# Mutating a minibinder against Pseudomonas methionyl-tRNA formyltransferase

The target is methionyl-tRNA formyltransferase from Pseudomonas, or possibly one domain of it.

Target sequence: MVYKQIIPAQDWYFVHPSAREGGDPVAYQLVCWAVREADGKDEIVGLIAPGLSDGKGITTVPPVQGRYLHREQLTEAELKVVSKR

Starting binder sequence: MLRRLTIIVKSPSEEQIKRSKEWLRELLEAIFLGDPTAFIKSIEIYKEGEIYKVRAIAYSGKLEDLIDVKEMAMQLKAVESVEIN

The predicted pose of the binder on its target:
């Protein structure tokens, strides 16, 4: 994947519901934003570090229905999940 | 000792299964970064009835990398199964 631009992200998250009904939400902190071309248009996407260990690579956010939220927009449940990290 | 990781993802949408295939490749490559024992054997789309699926098969001699992939994949509703053996 070729990105046109990398943009700093601080305190931004991608959040989606649990795979299990009634489960806690899932949240991934963004490493950065990235701009890429998709279908002839520029698109901004979040990049995350998916591994548990440092020094692993980076992916785009998972291909699921979710939302980009700033830390100030997180619900109490989402704040609890990110605080466990 | 090499262990095998098998991930099955399903979707009724051909567009979504193609995005899942692309993202699974990103995930595996990111987590396998710096692991010389790891490789992706295949990531293939197939259809069972009206449902599209992706089967990803990968190997690594580092169990912790396979566990990282499994834990990330299990957060996703579309994942049908993840097995390490």

All structures are computed, and each mutation's effect on binding is a prediction, not a measurement.

## Round 1

Ala30Tyr/Asp68Ile/Met72Tyr ranks worse than the starting design, which remains the template (the best design so far). In the template, Ala30 of helix 1 nestles against target Pro50, Gly57 and Ile58, with a backbone hydrogen bond to Gly57. In helix 2, Asp68 hydrogen-bonds to the backbone of target Leu52, and Met72 rests on target Tyr28 and Pro50. The variant cannot be placed reliably on the target, so any explanation is an inference: the tyrosines may be too bulky, and an isoleucine side chain cannot form hydrogen bonds.

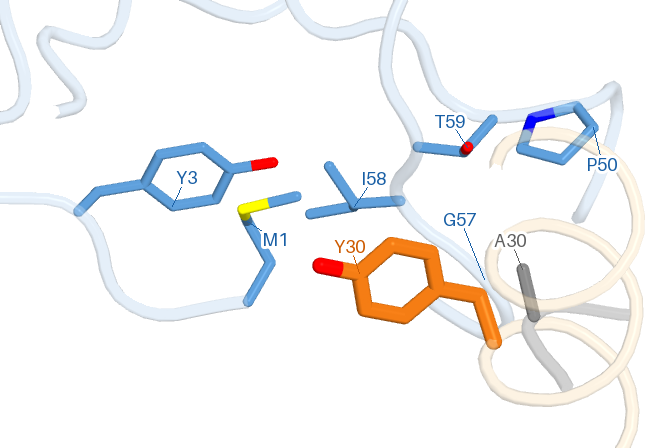
Ala30Tyr near target Pro50, Gly57 and Ile58, with the old side chain gray, the new one orange and target residues blue. Throughout, dashed lines are the polar contacts of just the one model drawn; the text goes by what most predictions agree on, which may be fewer bonds.

## Round 2

Asp68Lys/Met72Phe is predicted to impair binding and is discarded. The variant's position on the target is uncertain. Lysine cannot accept a hydrogen bond from the backbone of target Leu52 as aspartate can, and a rigid phenyl ring may fit against target Tyr28 and Pro50 less easily than flexible methionine. Either change could be responsible.

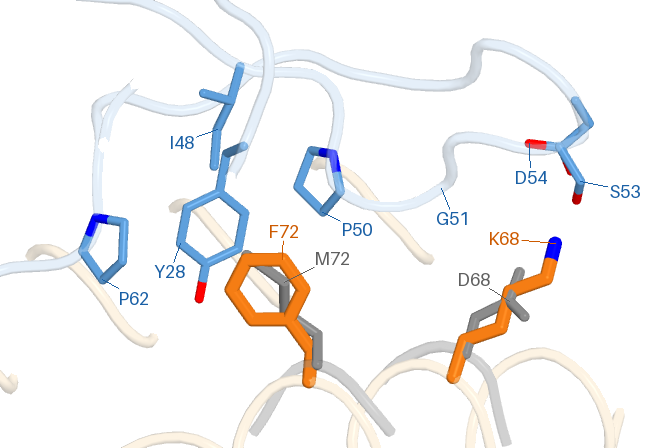
Met72Phe and Asp68Lys with target Tyr28, Pro50, Gly51 and Ser53.

## Round 3

With Trp23Leu/Glu26His, the modelled interaction gets much weaker, and the template stands. Both positions lie in helix 1. Trp23 covers target Val61, Pro62 and Pro63 and hydrogen-bonds to the backbone of Thr60 and Val61. Glu26 lies against target Thr59 and bonds to both the side chain and backbone of Thr60. No dependable binding mode emerges, plausibly because leucine lacks the broad ring and NH donor of tryptophan, while histidine is a poor copy of a flexible carboxylate.

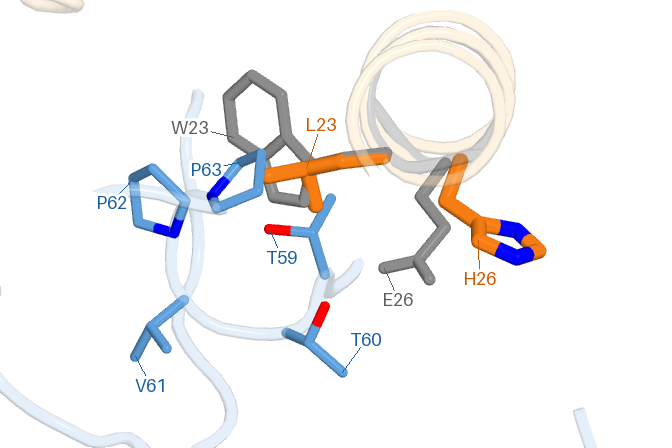
Trp23Leu and Glu26His beside target Thr59 to Pro63, with the variant laid onto the template's pose.

## Round 4

Glu26Lys/Asp68Tyr is expected to hurt binding and is not kept. It removes the carboxylates that hydrogen-bond to target Thr60 and Leu52, one from each helix. The new contacts cannot be determined, but lysine reverses the charge and tyrosine substitutes a large neutral ring, so neither seems likely to reproduce the old bonds.

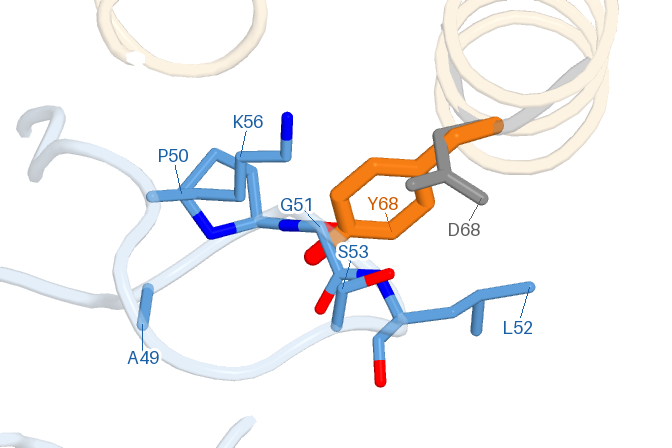
Asp68Tyr near target Gly51, Leu52 and Ser53, with the variant overlaid on the template's pose.

## Round 5

Trp23Phe/Leu33Pro/Met72Phe ranks far worse, leaving the template unchanged. Its binding geometry is unresolved. Phenylalanine keeps a ring at position 23 but has no NH to offer the backbone of target Thr60 and Val61. Leu33 only grazes target Gly55 to Gly57, although proline could reshape the binder loop that carries it. Met72Phe again puts a ring where methionine meets target Tyr28 and Pro50. These possible costs cannot be separated.

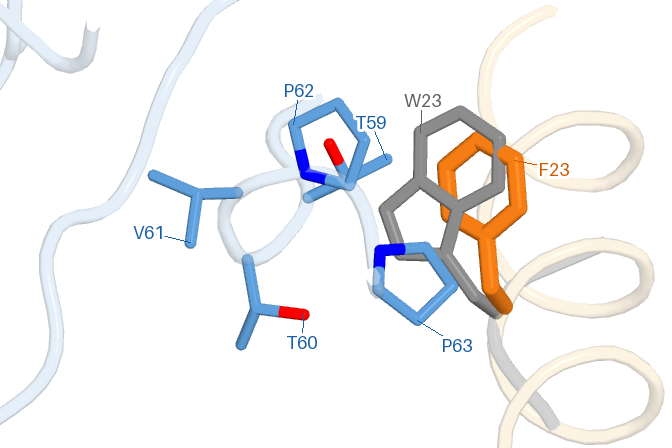
Trp23Phe beside target Thr60 to Pro63, with the variant superimposed on the template's pose.

## Round 6

Ala30Ile/Gln75Phe is predicted to impair binding severely and is dropped. The model finds no convincing placement for it. Ala30 sits close enough to target Gly57 for their backbones to bond, so a branched side chain may push the chains apart. Gln75, in helix 2, touches target Val26; phenylalanine could suit that nonpolar neighbor, but any benefit is invisible in this pair.

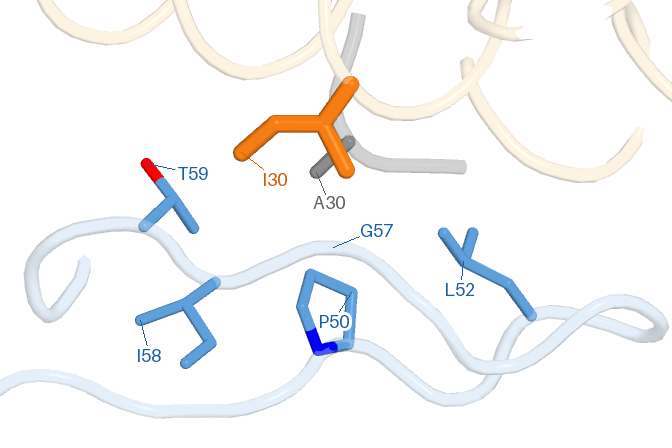
Ala30Ile among target Pro50, Gly57 and Ile58.

## Round 7

The modelled interaction becomes far weaker with Glu26Leu/Ala30Val/Asp65Arg, so the template is retained. The variant has no trustworthy docked structure, but each mutation has a plausible cost. Leucine gives up the side-chain hydrogen bonds to target Thr60, and valine adds bulk near target Gly57. Asp65, in helix 2, forms a salt bridge with target Lys56, which arginine would be expected to repel.

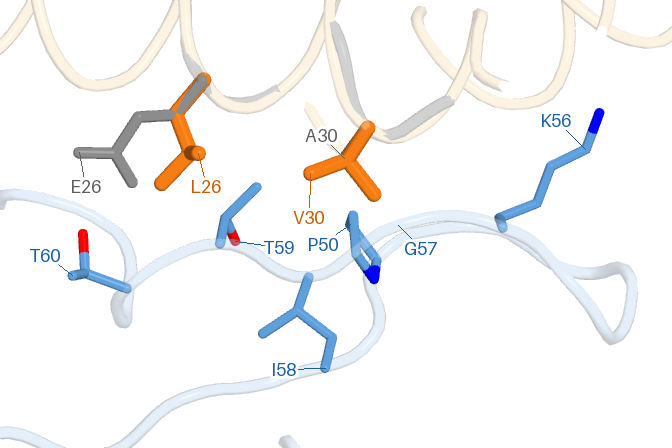
Ala30Val and Glu26Leu near target Gly57, Thr59 and Thr60, with the variant laid onto the template's pose.

## Round 8

Glu26Lys/Leu76Gly ranks much worse and is set aside. How it would sit on the target is unclear. Besides losing the carboxylate at target Thr60, it strips away the side chain with which Leu76, in the loop after helix 2, meets target Pro62. Glycine offers almost no nonpolar surface and may also loosen that loop.

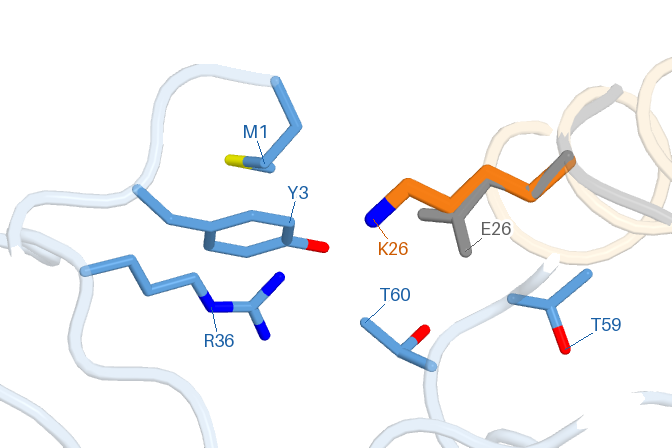
Glu26Lys near target Arg36, Thr59 and Thr60, with the variant overlaid on the template's pose.

## Round 9

Glu26Lys/Leu33Met/Glu71Tyr is expected to hurt binding badly, and the starting design remains the template. Again the model cannot settle on an arrangement. Leu33 only brushes target Gly55 to Gly57, and Glu71 of helix 2 makes similarly faint contact with target Leu52. Loss of the bonds from Glu26 to target Thr60 is therefore the likeliest cause, although it is not tested alone.

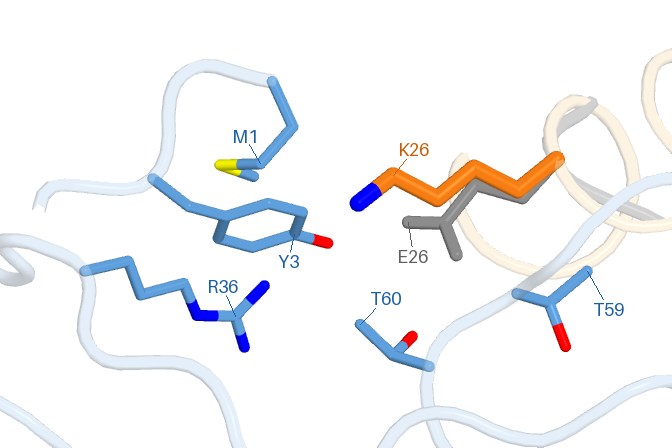
Glu26Lys with target Arg36, Thr59 and Thr60, the variant superimposed on the template's pose.

## Round 10

Lys62Asn/Asp68Glu is predicted to improve binding and becomes the template. Binder Lys62, in a loop, had placed a positive charge near target Lys56; neutral asparagine removes it and makes no lasting contact. Glu68 preserves the packing and backbone hydrogen bond at target Leu52 and adds a bond to target Ser53, presumably through its longer reach. Binder Leu33 also settles against target Lys56. Reduced repulsion and the added bond may both contribute.

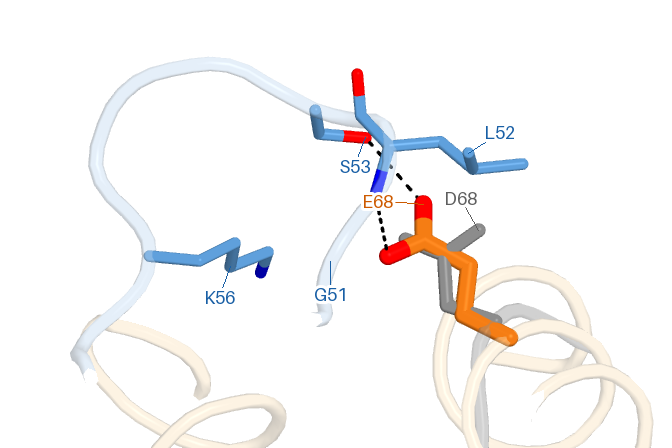
Asp68Glu with target Gly51, Leu52, Ser53 and Lys56.

## Round 11

Ser20Asp/Glu68His/Leu76Phe ranks far below the new template and is discarded. Its contacts cannot be assigned with confidence. Histidine replaces the carboxylate that bonds to target Leu52 and Ser53, and phenylalanine may be too large where Leu76 fits against target Pro62 and Val64. Binder Ser20, in helix 1, only skims target Pro63, which offers aspartate no complementary charge.

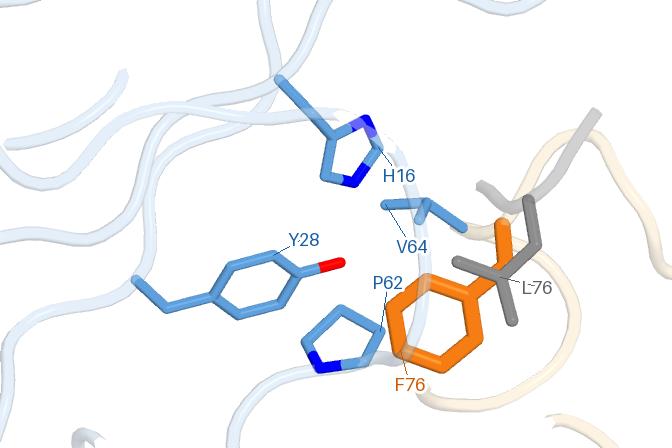
Leu76Phe among target His16, Tyr28, Pro62 and Val64.

## Round 12

With Glu29Arg/Ala78Pro, the modelled interaction gets much stronger, and both mutations are carried forward. Position 29, in helix 1, has no persistent target contact before or after. Ala78 had none either, but Pro78 lies against target Val64, adding nonpolar contact and perhaps stiffening the loop that holds Leu76. Meanwhile, binder Leu33 loses its contact with target Lys56. The contacts alone do not account for so large a gain, and the charge reversal at position 29 may matter too.

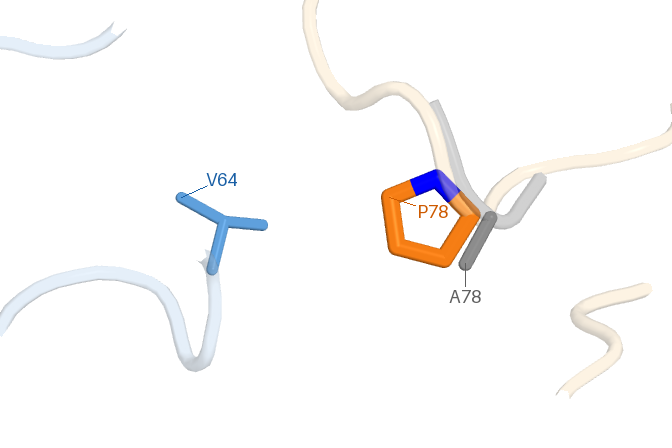
Ala78Pro next to target Val64.

## Round 13

Arg19Ala/Leu27Gly/Asp65Glu is predicted to impair binding greatly, so the round 12 template stays. Binder Arg19, in helix 1, had only marginal contact with target Pro63, and alanine has no steady contact. Leu27, in the same helix, rested on target Pro50, whereas glycine hardly reaches it. Glu65 keeps the negative charge but loses the salt bridge to target Lys56.

The unmutated Glu26 also loses its contacts with target Thr59 and Thr60, suggesting that helix 1 shifts or loosens once glycine replaces leucine. Renewed contact between binder Leu33 and target Lys56 does not compensate.

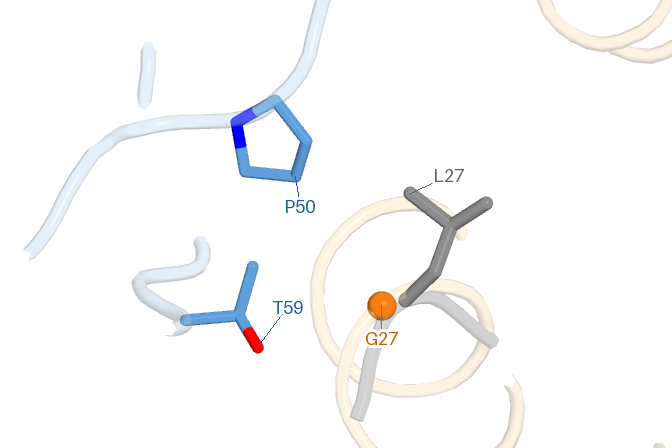
Leu27Gly near target Pro50 and Thr59.

## Round 14

Ala73Leu/Gln75Glu ranks better and is adopted as the template. Position 73, in helix 2, makes no regular target contact as either residue. Gln75 had contacted only target Val26. Glu75 keeps that contact, hydrogen-bonds to target Ser18, forms a backbone-to-backbone bond with target Ala19, and both lies against and forms a salt bridge with target Arg20. Engaging this target loop probably explains the gain, though Leu73 could act within the binder.

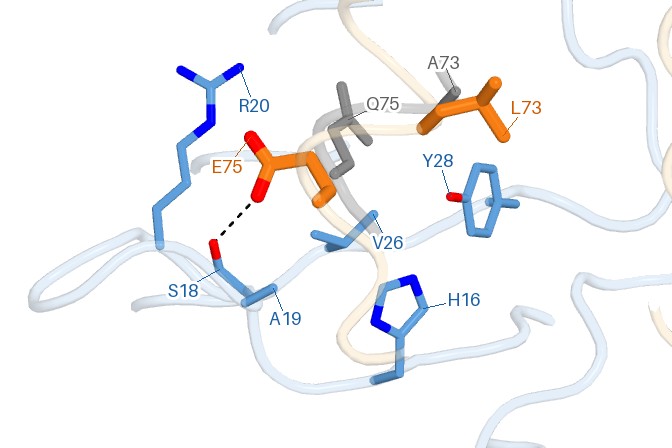
Gln75Glu and Ala73Leu with target Ser18, Ala19, Arg20 and Val26.

## Round 15

Ile67Leu/Met72Ile/Glu75Gln is expected to help binding, and it becomes the template. All three mutations are in helix 2, where position 67 has no stable target contact either way. Ile72 only lightly touches target Tyr28 and Pro50 to Leu52, whereas methionine sat against Tyr28 and Pro50. The restored Gln75 keeps the bonds to target Ser18 and Ala19, so these do not require a charge. It gives up the salt bridge to target Arg20, which binder Glu71 takes over.

Elsewhere, binder Glu26 gains packing against target Thr60, binder Ile31 trades contact with target Pro50 for Lys56, and binder Leu76 leaves target His16. The gain may reflect this general resettling, and no single mutation can be credited.

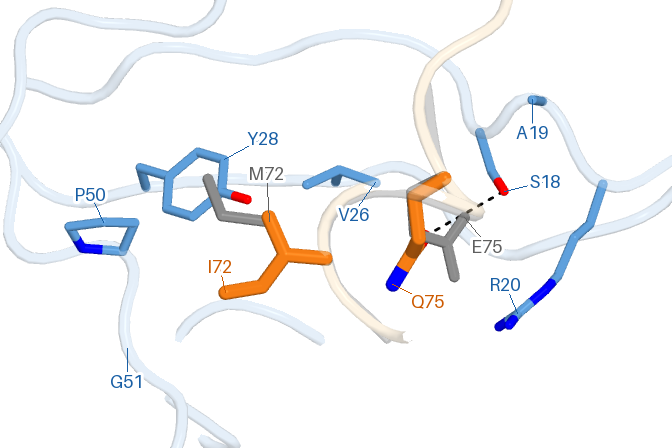
Glu75Gln and Met72Ile with target Ser18, Ala19, Arg20, Val26, Tyr28 and Pro50.

## Round 16

Glu15Lys/Glu26Lys makes the modelled interaction far weaker and is not adopted. The variant cannot be positioned with any certainty. Glu15, in helix 1, has no sustained target contact, while Glu26 lies against target Thr59 and Thr60 and hydrogen-bonds to the latter. This again points to position 26, although the added positive charge at position 15 could contribute.

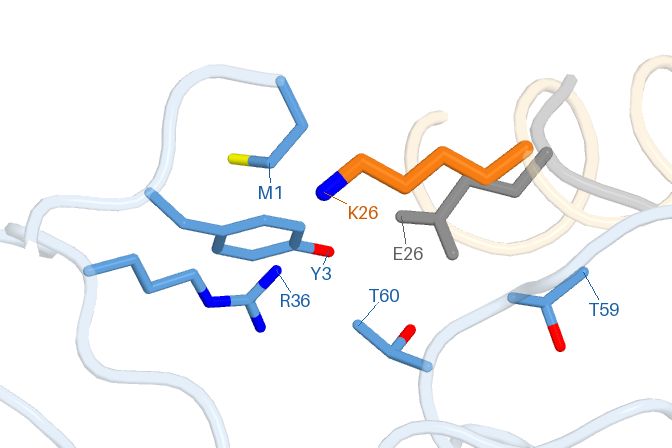
Glu26Lys near target Arg36, Thr59 and Thr60, with the variant laid onto the template's pose.

## Final design and the target's preferences

The round 15 template is the best design overall. It ranks far better than the start, and its interface is predicted with confidence. It carries Glu29Arg/Lys62Asn/Ile67Leu/Asp68Glu/Met72Ile/Ala73Leu/Ala78Pro, with position 75 back to glutamine.

Final binder sequence: MLRRLTIIVKSPSEEQIKRSKEWLRELLRAIFLGDPTAFIKSIEIYKEGEIYKVRAIAYSGNLEDLLEVKEILMQLKPVESVEIN

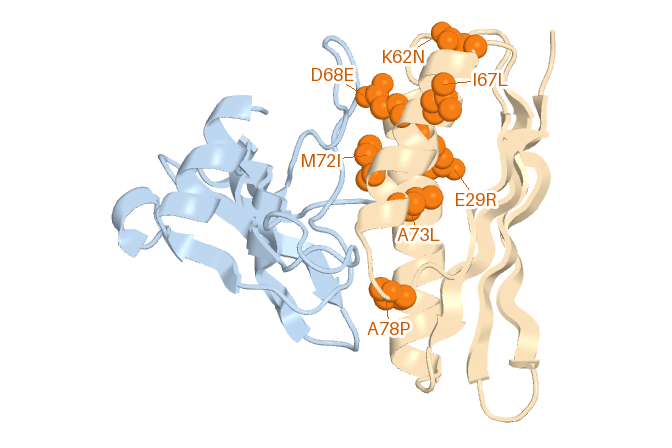
The final complex, with the target pale blue, the binder pale orange and side chains that differ from the start as orange spheres.

The predictions favor a binder that follows the target loop from Pro50 to Val64, combining backbone hydrogen bonds with nonpolar contact. Because mutations come in groups, the preferences at individual positions are inferred. In helix 1, they are tryptophan at 23 for target Thr60 to Pro63, glutamate at 26 for target Thr60, leucine at 27 for target Pro50, and a small alanine at 30 beside target Gly57.

Target Lys56 is met by binder Ile31, Leu33 and the short acid Asp65, with a neutral residue favored at 62. Glutamate suits position 68, reaching target Leu52 and Ser53, and position 71, pairing with target Arg20. A polar glutamine or glutamate at 75 engages target Ser18 and Ala19, while nonpolar Leu76 and Pro78 cover target Pro62 and Val64.

The predictions argue against replacing Trp23 or Glu26, enlarging Ala30, losing the acid at 68, or lengthening or reversing the charge of Asp65. They also disfavor glycine at 27 or 76, and aromatic rings at 72 or 76, where aliphatic side chains appear to fit better.